# Holding On to an Acidic, Greasy Strand Face

Let's start with the chemical problem. Our target, a RelE/ParE family toxin from Epilithonimonas, offers a surface with a split personality. One patch of strand and loop carries a run of glutamates, which ask for positive charge. Woven among them are tyrosine, leucine, valine and isoleucine, which ask for nonpolar cover. Lysine and arginine sit close by, so a negative charge is not hopeless everywhere. A binder has to satisfy all of this at once, with side chains only a few ångströms apart.

Toxins of this family are normally held in check by a partner antitoxin. Our binder is a nanobody, which meets its target mostly through three loops: CDR1, CDR2 and CDR3.

The target sequence: MDEVKIVWTTLARRERDVIFDYWNKKNKSNHYSKKLNLIIYQKIDLLKSNPFIGIETDFKPYRILLFENYGLVYRSEEELLYIISVWDNRQNPSKLKKLLGL

The starting nanobody: QVQLVETGGGLVQTGGSLRLSCKASGRIDFITAMGWFRQAPGKERDFVAKIIWAVGRTTYADSVKGRFTISRDNASNMVYLLMNNLKPEDTAVYYCAAKDLLRPKPSPDGGFAYWGQGTQVTVSS

In silico complex, binder last:
């Protein structure tokens, strides 16, 4: 079994934190952000073994693995799994391209 | 964009030492690796060393193993190349280079998207 190290970009960490803060405030509870966090861990575990299961994007070489109303934008390189963005799929797709400088 | 600026080149005698420095600036949040390449007159650009930013893993060309050490300072976005026991064949322009997570990597350049201006290292006999 290959040991794949997970690297969160600064962008992805900020997005995750903003998403959790939004739901904590909206719901006045951390229940849903805890659920999202668990799902994120489960999806990352899948990606460690199966990095090609995400949907190919129009702006290769990135893939997106969907969960709830979000997506993990990711890329594997040199035995590292980079979590590039935690993307809200309800937003205009052109905002993702702009955010990534594409 | 990302800008890379090398310093520390110069003239040194065989057996001597130099330390090259490279400062990365600009949109650096997505840099995944930094490294050094060198080019002697009339020759192709050769890989010297790289360091994977997130984990600190290093890789060296065989010709410099045991003599050169690449290191990093994450806080200042600096990369260093300590060159010991220099030989005349080490004479070259040394380039700092960086990989960018968000840029397509061209195969001939080993996936390095950004390059510095180069700094001359001359090793006299």
């Amino acid at each position: 079994m290959d040991e794949v190290k997970i690297v969160w970009t600064t962008l992805a960490r900020r997005e995750r934190d903003v998403i959790f803060d939004y739901w904590n405030k909206k719901n006045k509870s951390n229940h849903y952000s805890k659920k999202l966090n668990l799902i994120i861990y489960q999806k990352i575990d899948l990606l460690k073994s199966n990095p090609f299961i995400g949907i190919e994007t129009d702006f290769k070489p990135y893939r997106i693995l969907l969960f709830e109303n979000y997506g993990l934008v990711y890329r594997s390189e040199e035995e590292l799994l980079y979590i590039i963005s935690v993307w809200d799929n309800r937003q205009n797709p052109s905002k993702l391209k702009k955010l990534l400088g594409l | 964009q990302v800008q890379l600026v090398e310093t520390g080149g110069g003239l040194v005698q065989t057996g001597g030492s130099l330390r090259l420095s490279c400062k990365a600036s600009g949109r650096i949040d997505f840099i995944t690796a930094m490294g050094w390449f060198r080019q002697a007159p009339g020759k192709e650009r050769d890989f010297v060393a790289k360091i994977i930013w997130a984990v600190g893993r290093t890789t060296y060309a065989d010709s410099v193993k045991g003599r050169f050490t690449i290191s990093r300072d994450n806080a200042s976005n600096m990369v260093y190349l300590l060159m010991n026991n220099l030989k005349p064949e080490d004479t070259a322009v040394y380039y700092c280079a960086a990989k960018d997570l968000l840029r397509p990597k061209p195969s001939p350049d080993g996936g390095f998207a950004y390059w510095g201006q180069g700094t001359q290292v001359t090793v006299s006999s």

Residues are numbered straight along each chain, not by an antibody scheme. Everything here is computed, not measured: a model builds each interface, and the binding effect is predicted by scoring it.

In the starting model, the binder's Lys50 and Lys99 form salt bridges in the target's glutamate patch, Lys50 with Glu78 and Lys99 with Glu77 and Glu78. The binder's Leu101 packs on the target's Tyr82 and Ile84, Val55 covers Lys5 and Leu80, and Phe30 rests on Thr9 and Leu11. Each mutant below is compared with the best design so far, which I'll call the incumbent.

## CDR1 and CDR2 on the strand face

Our first mutant carries two mutations in CDR1, R27T and T32D. It is predicted to bind far worse, so the incumbent stays. Arg27 only grazes the target's Leu99 and Leu100, while Thr32 packs on Tyr82. In the mutant, neither new side chain settles into a placement we can trust. Aspartate brings negative charge toward a glutamate-rich patch, which probably hurts, but the pair can't tell us how much each mutation contributes.

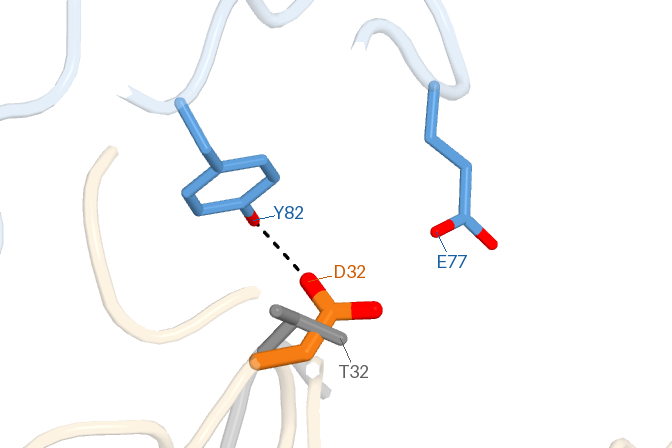
Close-up of T32D, with the old side chain gray, the new one orange and the target's Glu77 and Tyr82 blue. Only one of the repeated predictions is pictured each time, with dashes for its possible hydrogen bonds; the text counts only contacts that most of the models share.

Next, in CDR2, comes V55G. The prediction puts it far behind, and the incumbent is kept. Val55 lies across the target's Lys5 and Leu80. Glycine has no side chain to offer there, and the model no longer places this position reliably. The likely reason is simply lost nonpolar cover.

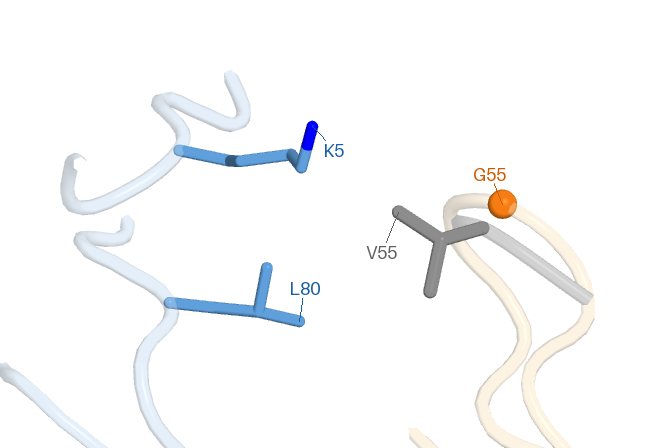
Close-up of V55G beside the target's Lys5 and Leu80.

Back to the edge of CDR1 for R27V, on its own this time. This mutation is predicted to weaken binding, though not as drastically, and we go on with the same incumbent. Arg27 makes only light contact with Leu99 and Leu100 of the target, and Val27 has no dependable position. On paper a nonpolar valine should like two leucines, so the contacts don't explain this result.

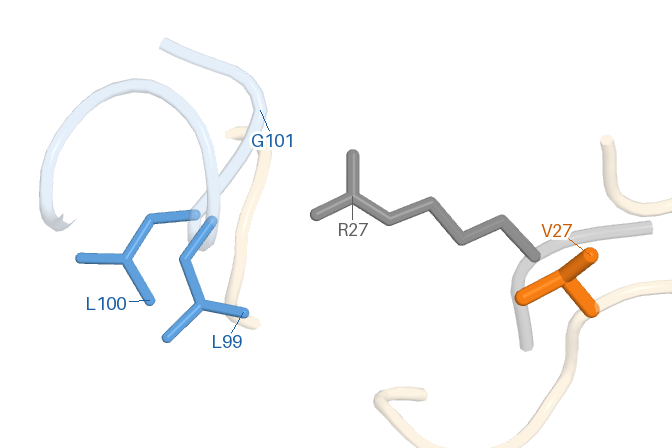
Close-up of R27V near the target's Leu99, Leu100 and Gly101.

I52H takes us into the middle of CDR2. It comes out far behind in the prediction, and the incumbent holds. Ile52 lightly touches the target's Glu78, Leu80 and Tyr82, whereas His52 finds no secure place among them. A polar ring is probably a poorer neighbor for Leu80 than a nonpolar isoleucine.

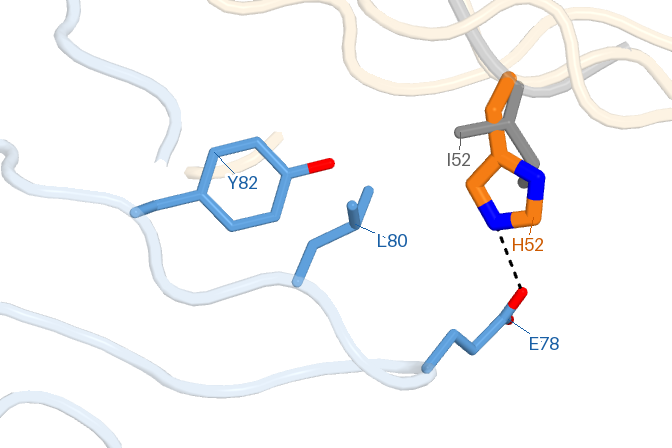
Close-up of I52H with the target's Glu78, Leu80 and Tyr82.

Now T32P, at the CDR1 position we met in the first mutant. It is predicted to bind better, and it becomes the new incumbent. Thr32 packs on the target's Tyr82; Pro32 packs on both Tyr82 and Glu77. Nearby, the binder's Ala33, Lys50 and Lys99 all gain packing on Glu78, while Leu102 gives up its contact with Leu100. Proline's compact, nonpolar ring may suit the face of Tyr82 better than threonine, which carries a hydroxyl.

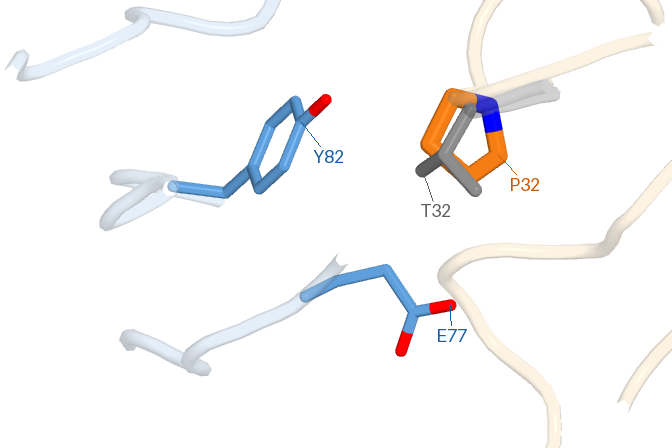
Close-up of T32P against the target's Glu77 and Tyr82.

## Leu101 at the heart of CDR3

From this proline-bearing incumbent, we move to CDR3 with L101V and R103K together. The double mutant is predicted to bind far worse and is dropped. Leu101 packs on the target's Glu77, Tyr82 and Ile84, and its backbone hydrogen-bonds to Arg75. The backbone of Arg103 bonds to Arg75 as well. Neither replacement is placed with confidence. Valine is smaller and may fill the space less well, but R103K changes alongside it, so the blame can't be assigned.

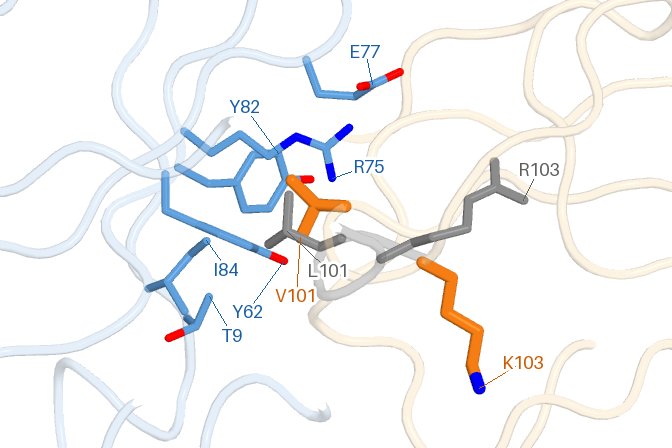
Close-up of L101V and R103K with the target's Thr9, Tyr62, Arg75, Glu77, Tyr82 and Ile84.

L101M tests the same position alone. This one, too, falls far behind in the prediction, and the incumbent remains. What is striking is how much survives. Met101 still packs on the target's Tyr82 and Ile84, adds Arg75, and its backbone bonds to both Tyr62 and Arg75; only the packing on Glu77 goes. The listed contacts don't account for so large a drop. Methionine is nonpolar like leucine but longer, so shape may matter here as much as greasiness.

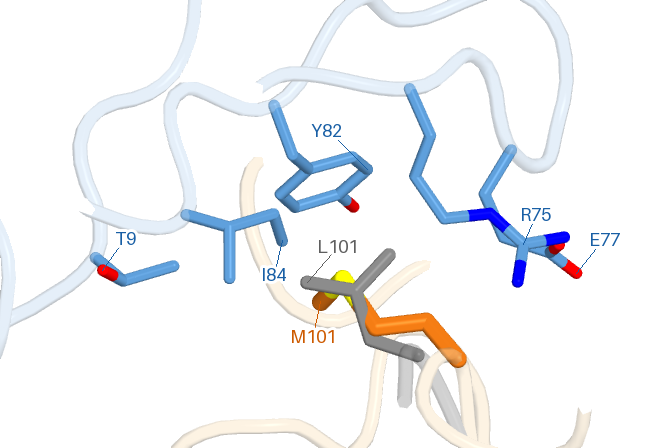
Close-up of L101M with the target's Thr9, Arg75, Glu77, Tyr82 and Ile84.

## Position 32 between Glu77 and Tyr82

Let's return to CDR1 with P32E. It is predicted to bind worse, so proline stays. Pro32 packs on the target's Glu77 and Tyr82. Glu32 keeps Tyr82 and gains a salt bridge with Arg75, but it also sits near Glu77, which carries the same charge. Packing on Glu78 by the binder's Ala33, Lys50 and Ile52 disappears. Repulsion from Glu77 probably costs more than the new salt bridge returns.

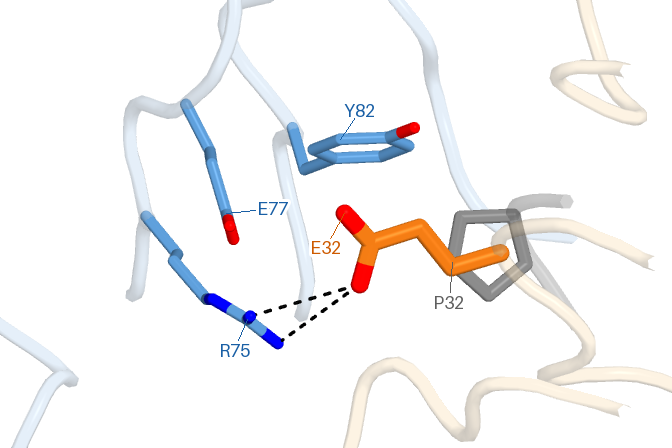
Close-up of P32E with the target's Arg75, Glu77 and Tyr82.

The next mutant pairs P32W with D100W in CDR3. The prediction has it far behind, and the incumbent is unchanged. Pro32 has its two contacts, while Asp100 merely brushes the target's Arg75. Neither tryptophan settles anywhere we can rely on. Two large aromatic side chains may be too bulky for this surface, though the pair doesn't say which one does the harm.

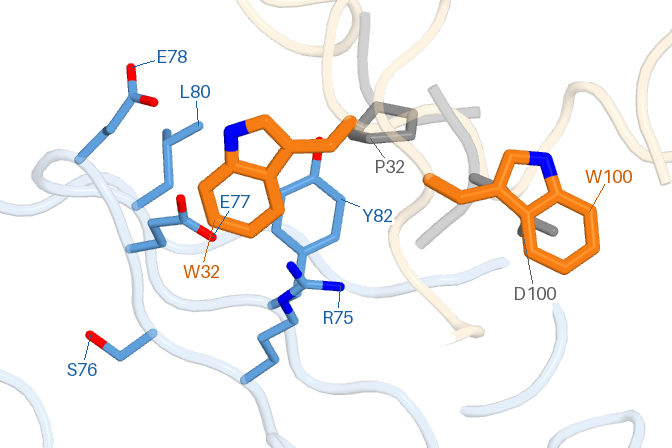
Close-up of P32W and D100W with the target's Arg75, Ser76, Glu77, Glu78, Leu80 and Tyr82.

P32L keeps the position nonpolar. Even so, it is predicted to weaken binding greatly, and the incumbent carries on. Leu32 packs on the same two target residues as proline does, Glu77 and Tyr82. Around it, though, the binder's Ala33, Lys50 and Lys99 lose their packing on Glu78. Leucine is larger than proline, and perhaps its size disturbs these neighbors; being nonpolar is evidently not enough.

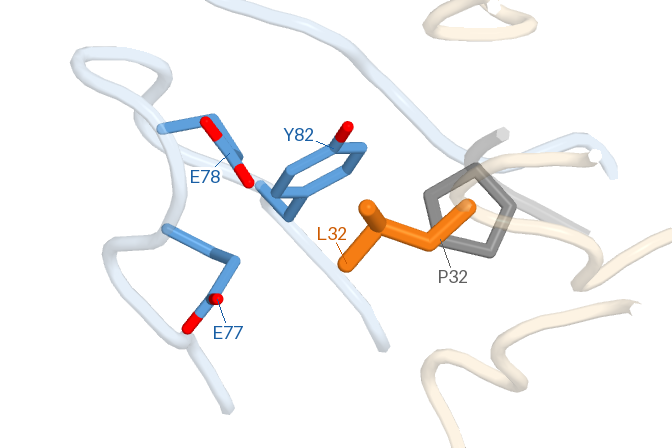
Close-up of P32L with the target's Glu77, Glu78 and Tyr82.

## The tip of CDR3

Two mutations at the tip of CDR3 come next, D100L and L102N. Together they are predicted to bind worse, and we keep what we have. Leu100 brushes the target's Arg75 just as Asp100 does. Leu102 contributes a backbone hydrogen bond to Tyr62; Asn102 loses it and packs on the target's Leu100 instead. The binder's Phe30 trades Thr9 for Ile84, Asp29 picks up Thr10, and Ala33 lets go of Glu78. Polar asparagine is an awkward partner for a leucine, but the two mutations aren't separated.

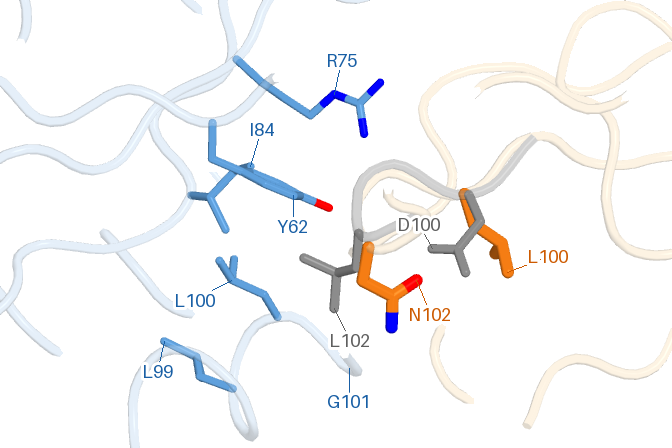
Close-up of L102N and D100L with the target's Tyr62, Arg75, Ile84, Leu99, Leu100 and Gly101.

The following mutant combines P32V in CDR1 with L102Y in CDR3. It comes out behind in the prediction, and the incumbent survives. Val32 packs on the target's Glu77, Glu78 and Tyr82, one residue more than proline. Tyr102 swaps the backbone bond to Tyr62 for a side-chain hydrogen bond to the backbone of Leu99, and it packs on Leu100 and Gly101. Against those gains, the binder's Ala33, Lys50 and Lys99 lose their packing on Glu78. That loss may outweigh the new contacts, but we can't say which mutation causes it.

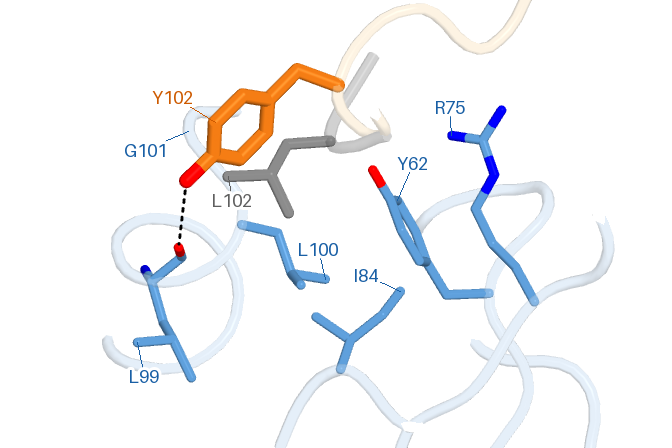
Close-up of L102Y with the target's Tyr62, Arg75, Ile84, Leu99, Leu100 and Gly101.

## CDR1 beside Glu78

One step along CDR1 from Pro32 sits Ala33, and the mutation is A33V. It is predicted to strengthen binding, and the incumbent now carries both Pro32 and Val33. Alanine and valine both pack on the target's Glu78. Elsewhere the ledger shows only losses: Lys99 no longer packs on Glu78, Leu101 no longer packs on Glu77, and Leu102 drops its backbone bond to Tyr62. The contact list therefore doesn't explain the gain. Valine's somewhat larger nonpolar side chain may simply fill the space better.

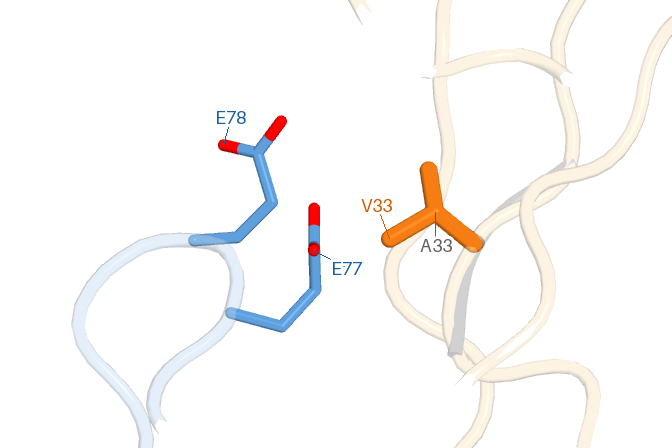
Close-up of A33V with the target's Glu77 and Glu78.

With Val33 in place, P32T puts the original threonine back. The mutant is predicted to bind far worse, so Pro32 is retained. Thr32 packs on the target's Tyr82 but not on Glu77. The backbone bond from Leu102 to Tyr62 returns, yet Val55 loses Lys5 and the backbone of Arg103 loses Arg75. Once more, proline's nonpolar ring seems to suit this spot better than a polar threonine.

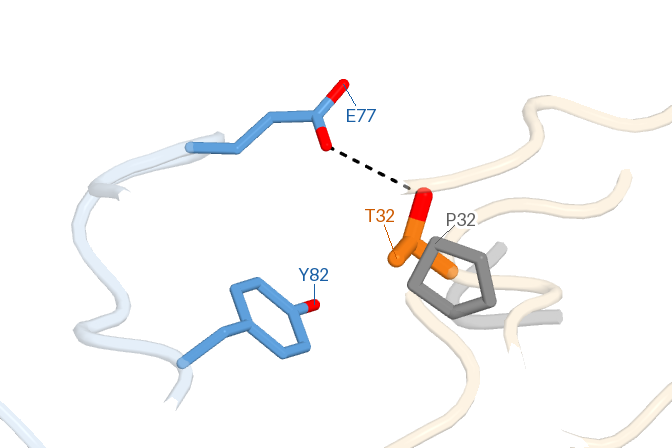
Close-up of P32T with the target's Glu77 and Tyr82.

## The lysines facing the glutamates

Now for the charged center, and K99H in CDR3. It falls far behind in the prediction; the incumbent keeps its lysine. Lys99 makes salt bridges with both Glu77 and Glu78 of the target and packs on Glu77. His99 has no dependable placement. Histidine is often uncharged at neutral pH, so it is probably a weak substitute for lysine's firm positive charge.

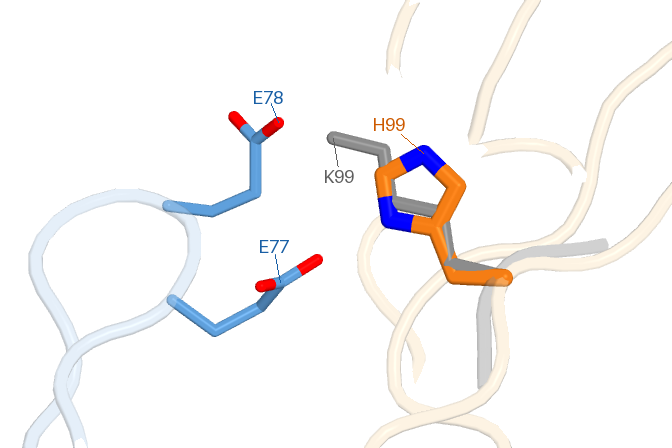
Close-up of K99H with the target's Glu77 and Glu78.

In CDR2, K50S and A54G arrive together. This pair is predicted to weaken binding by a large margin and goes no further. Lys50 packs on the target's Glu78 and forms a salt bridge with it, while Ala54 packs on Val7. The model places neither replacement securely. Serine can't supply the lost charge, and glycine can't supply the lost methyl group; either could matter, and this mutant doesn't separate them.

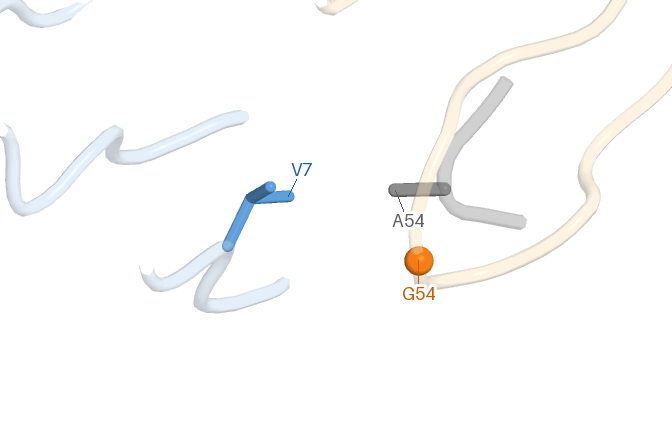
Close-up of A54G with the target's Val7.

## The far arm of CDR3

Further along CDR3, we try K105Y together with D109N. The double mutant is predicted to bind better and takes over as the incumbent. Lys105 barely reaches the target's Arg75 and Glu77. Tyr105 packs on Lys60 and Pro61, and its backbone hydrogen-bonds with the backbone of Lys60. Neither Asp109 nor Asn109 holds a steady contact with the target. The aromatic ring's new packing is the likelier source of the gain, but D109N was never tested apart from it.

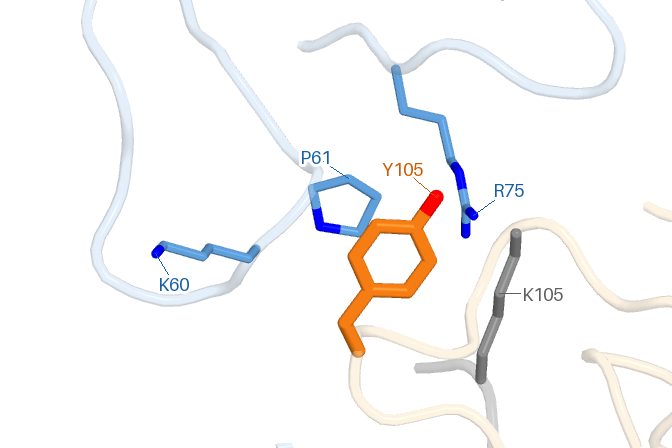
Close-up of K105Y with the target's Lys60, Pro61 and Arg75, the old binder laid onto the new pose.

L101S and Y105P then change two CDR3 positions at once. The result lands far behind in the prediction, and the incumbent stands. Leu101 packs on the target's Arg75, Tyr82 and Ile84, with backbone bonds to Tyr62 and Arg75; Tyr105 has its contacts with Lys60 and Pro61. Neither new residue is confidently positioned. Small, polar serine is a poor match for Leu101's nonpolar surroundings, though losing the tyrosine may hurt too.

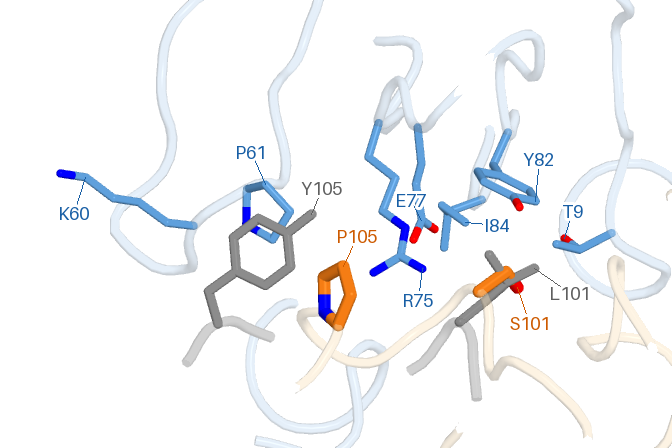
Close-up of L101S and Y105P with the target's Thr9, Lys60, Pro61, Arg75, Glu77, Tyr82 and Ile84.

I52L in CDR2 comes with K99N in CDR3. Here again binding is predicted to be far worse, and the incumbent is kept. Ile52 packs on the target's Glu78, and Lys99 holds its salt bridges to Glu77 and Glu78. Neither substitute finds a reliable position. Asparagine has no charge to offer the glutamates, which probably matters, but the share due to I52L stays unknown.

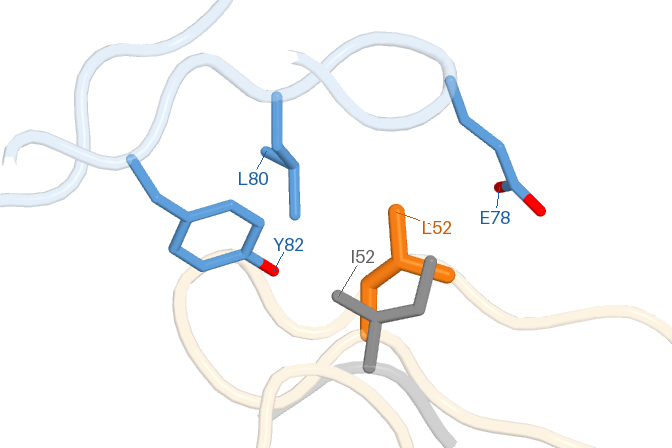
Close-up of I52L with the target's Glu78, Leu80 and Tyr82.

## The assembled interface

The best design overall is therefore the starting nanobody with T32P, A33V, K105Y and D109N. It is predicted to bind far better than the start, in a modelled interface that earns moderate confidence.

The final nanobody: QVQLVETGGGLVQTGGSLRLSCKASGRIDFIPVMGWFRQAPGKERDFVAKIIWAVGRTTYADSVKGRFTISRDNASNMVYLLMNNLKPEDTAVYYCAAKDLLRPYPSPNGGFAYWGQGTQVTVSS

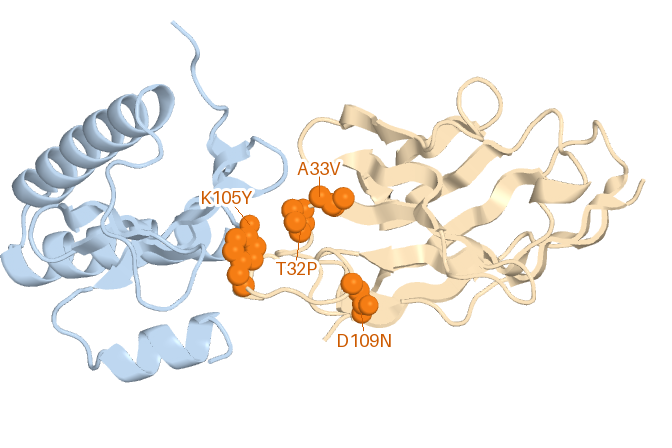
The whole final complex, target pale blue and binder pale orange, with the side chains that differ from the start as orange spheres.

## What this target wants from a binder

The predictions favor positive charge in front of Glu77 and Glu78. Lys99 is the clearer case, since histidine alone fails there; Lys50 looks important too, but it was changed only alongside Ala54.

Around the charges, they favor nonpolar side chains of quite particular shape. Leu101 should stay leucine, as even methionine is predicted to cost a great deal. Val55 is needed over Lys5 and Leu80, and Ile52 should not become histidine. Valine is preferred to alanine at position 33, although its contact with Glu78 is not among the steady ones in the final model.

Position 32 is the most thoroughly explored. Proline is favored over threonine, leucine and glutamate, each tested directly; aspartate, valine and tryptophan also fell short, but always with a second mutation. Added negative charge near Glu77 is best avoided, and matching proline's contacts is no guarantee of matching its result.

At the far arm, an aromatic Tyr105 over Lys60 and Pro61 looks worthwhile, with the caveat that it arrived with D109N. At the other edge, Arg27 is better left alone, even though its contacts are too slight to tell us why.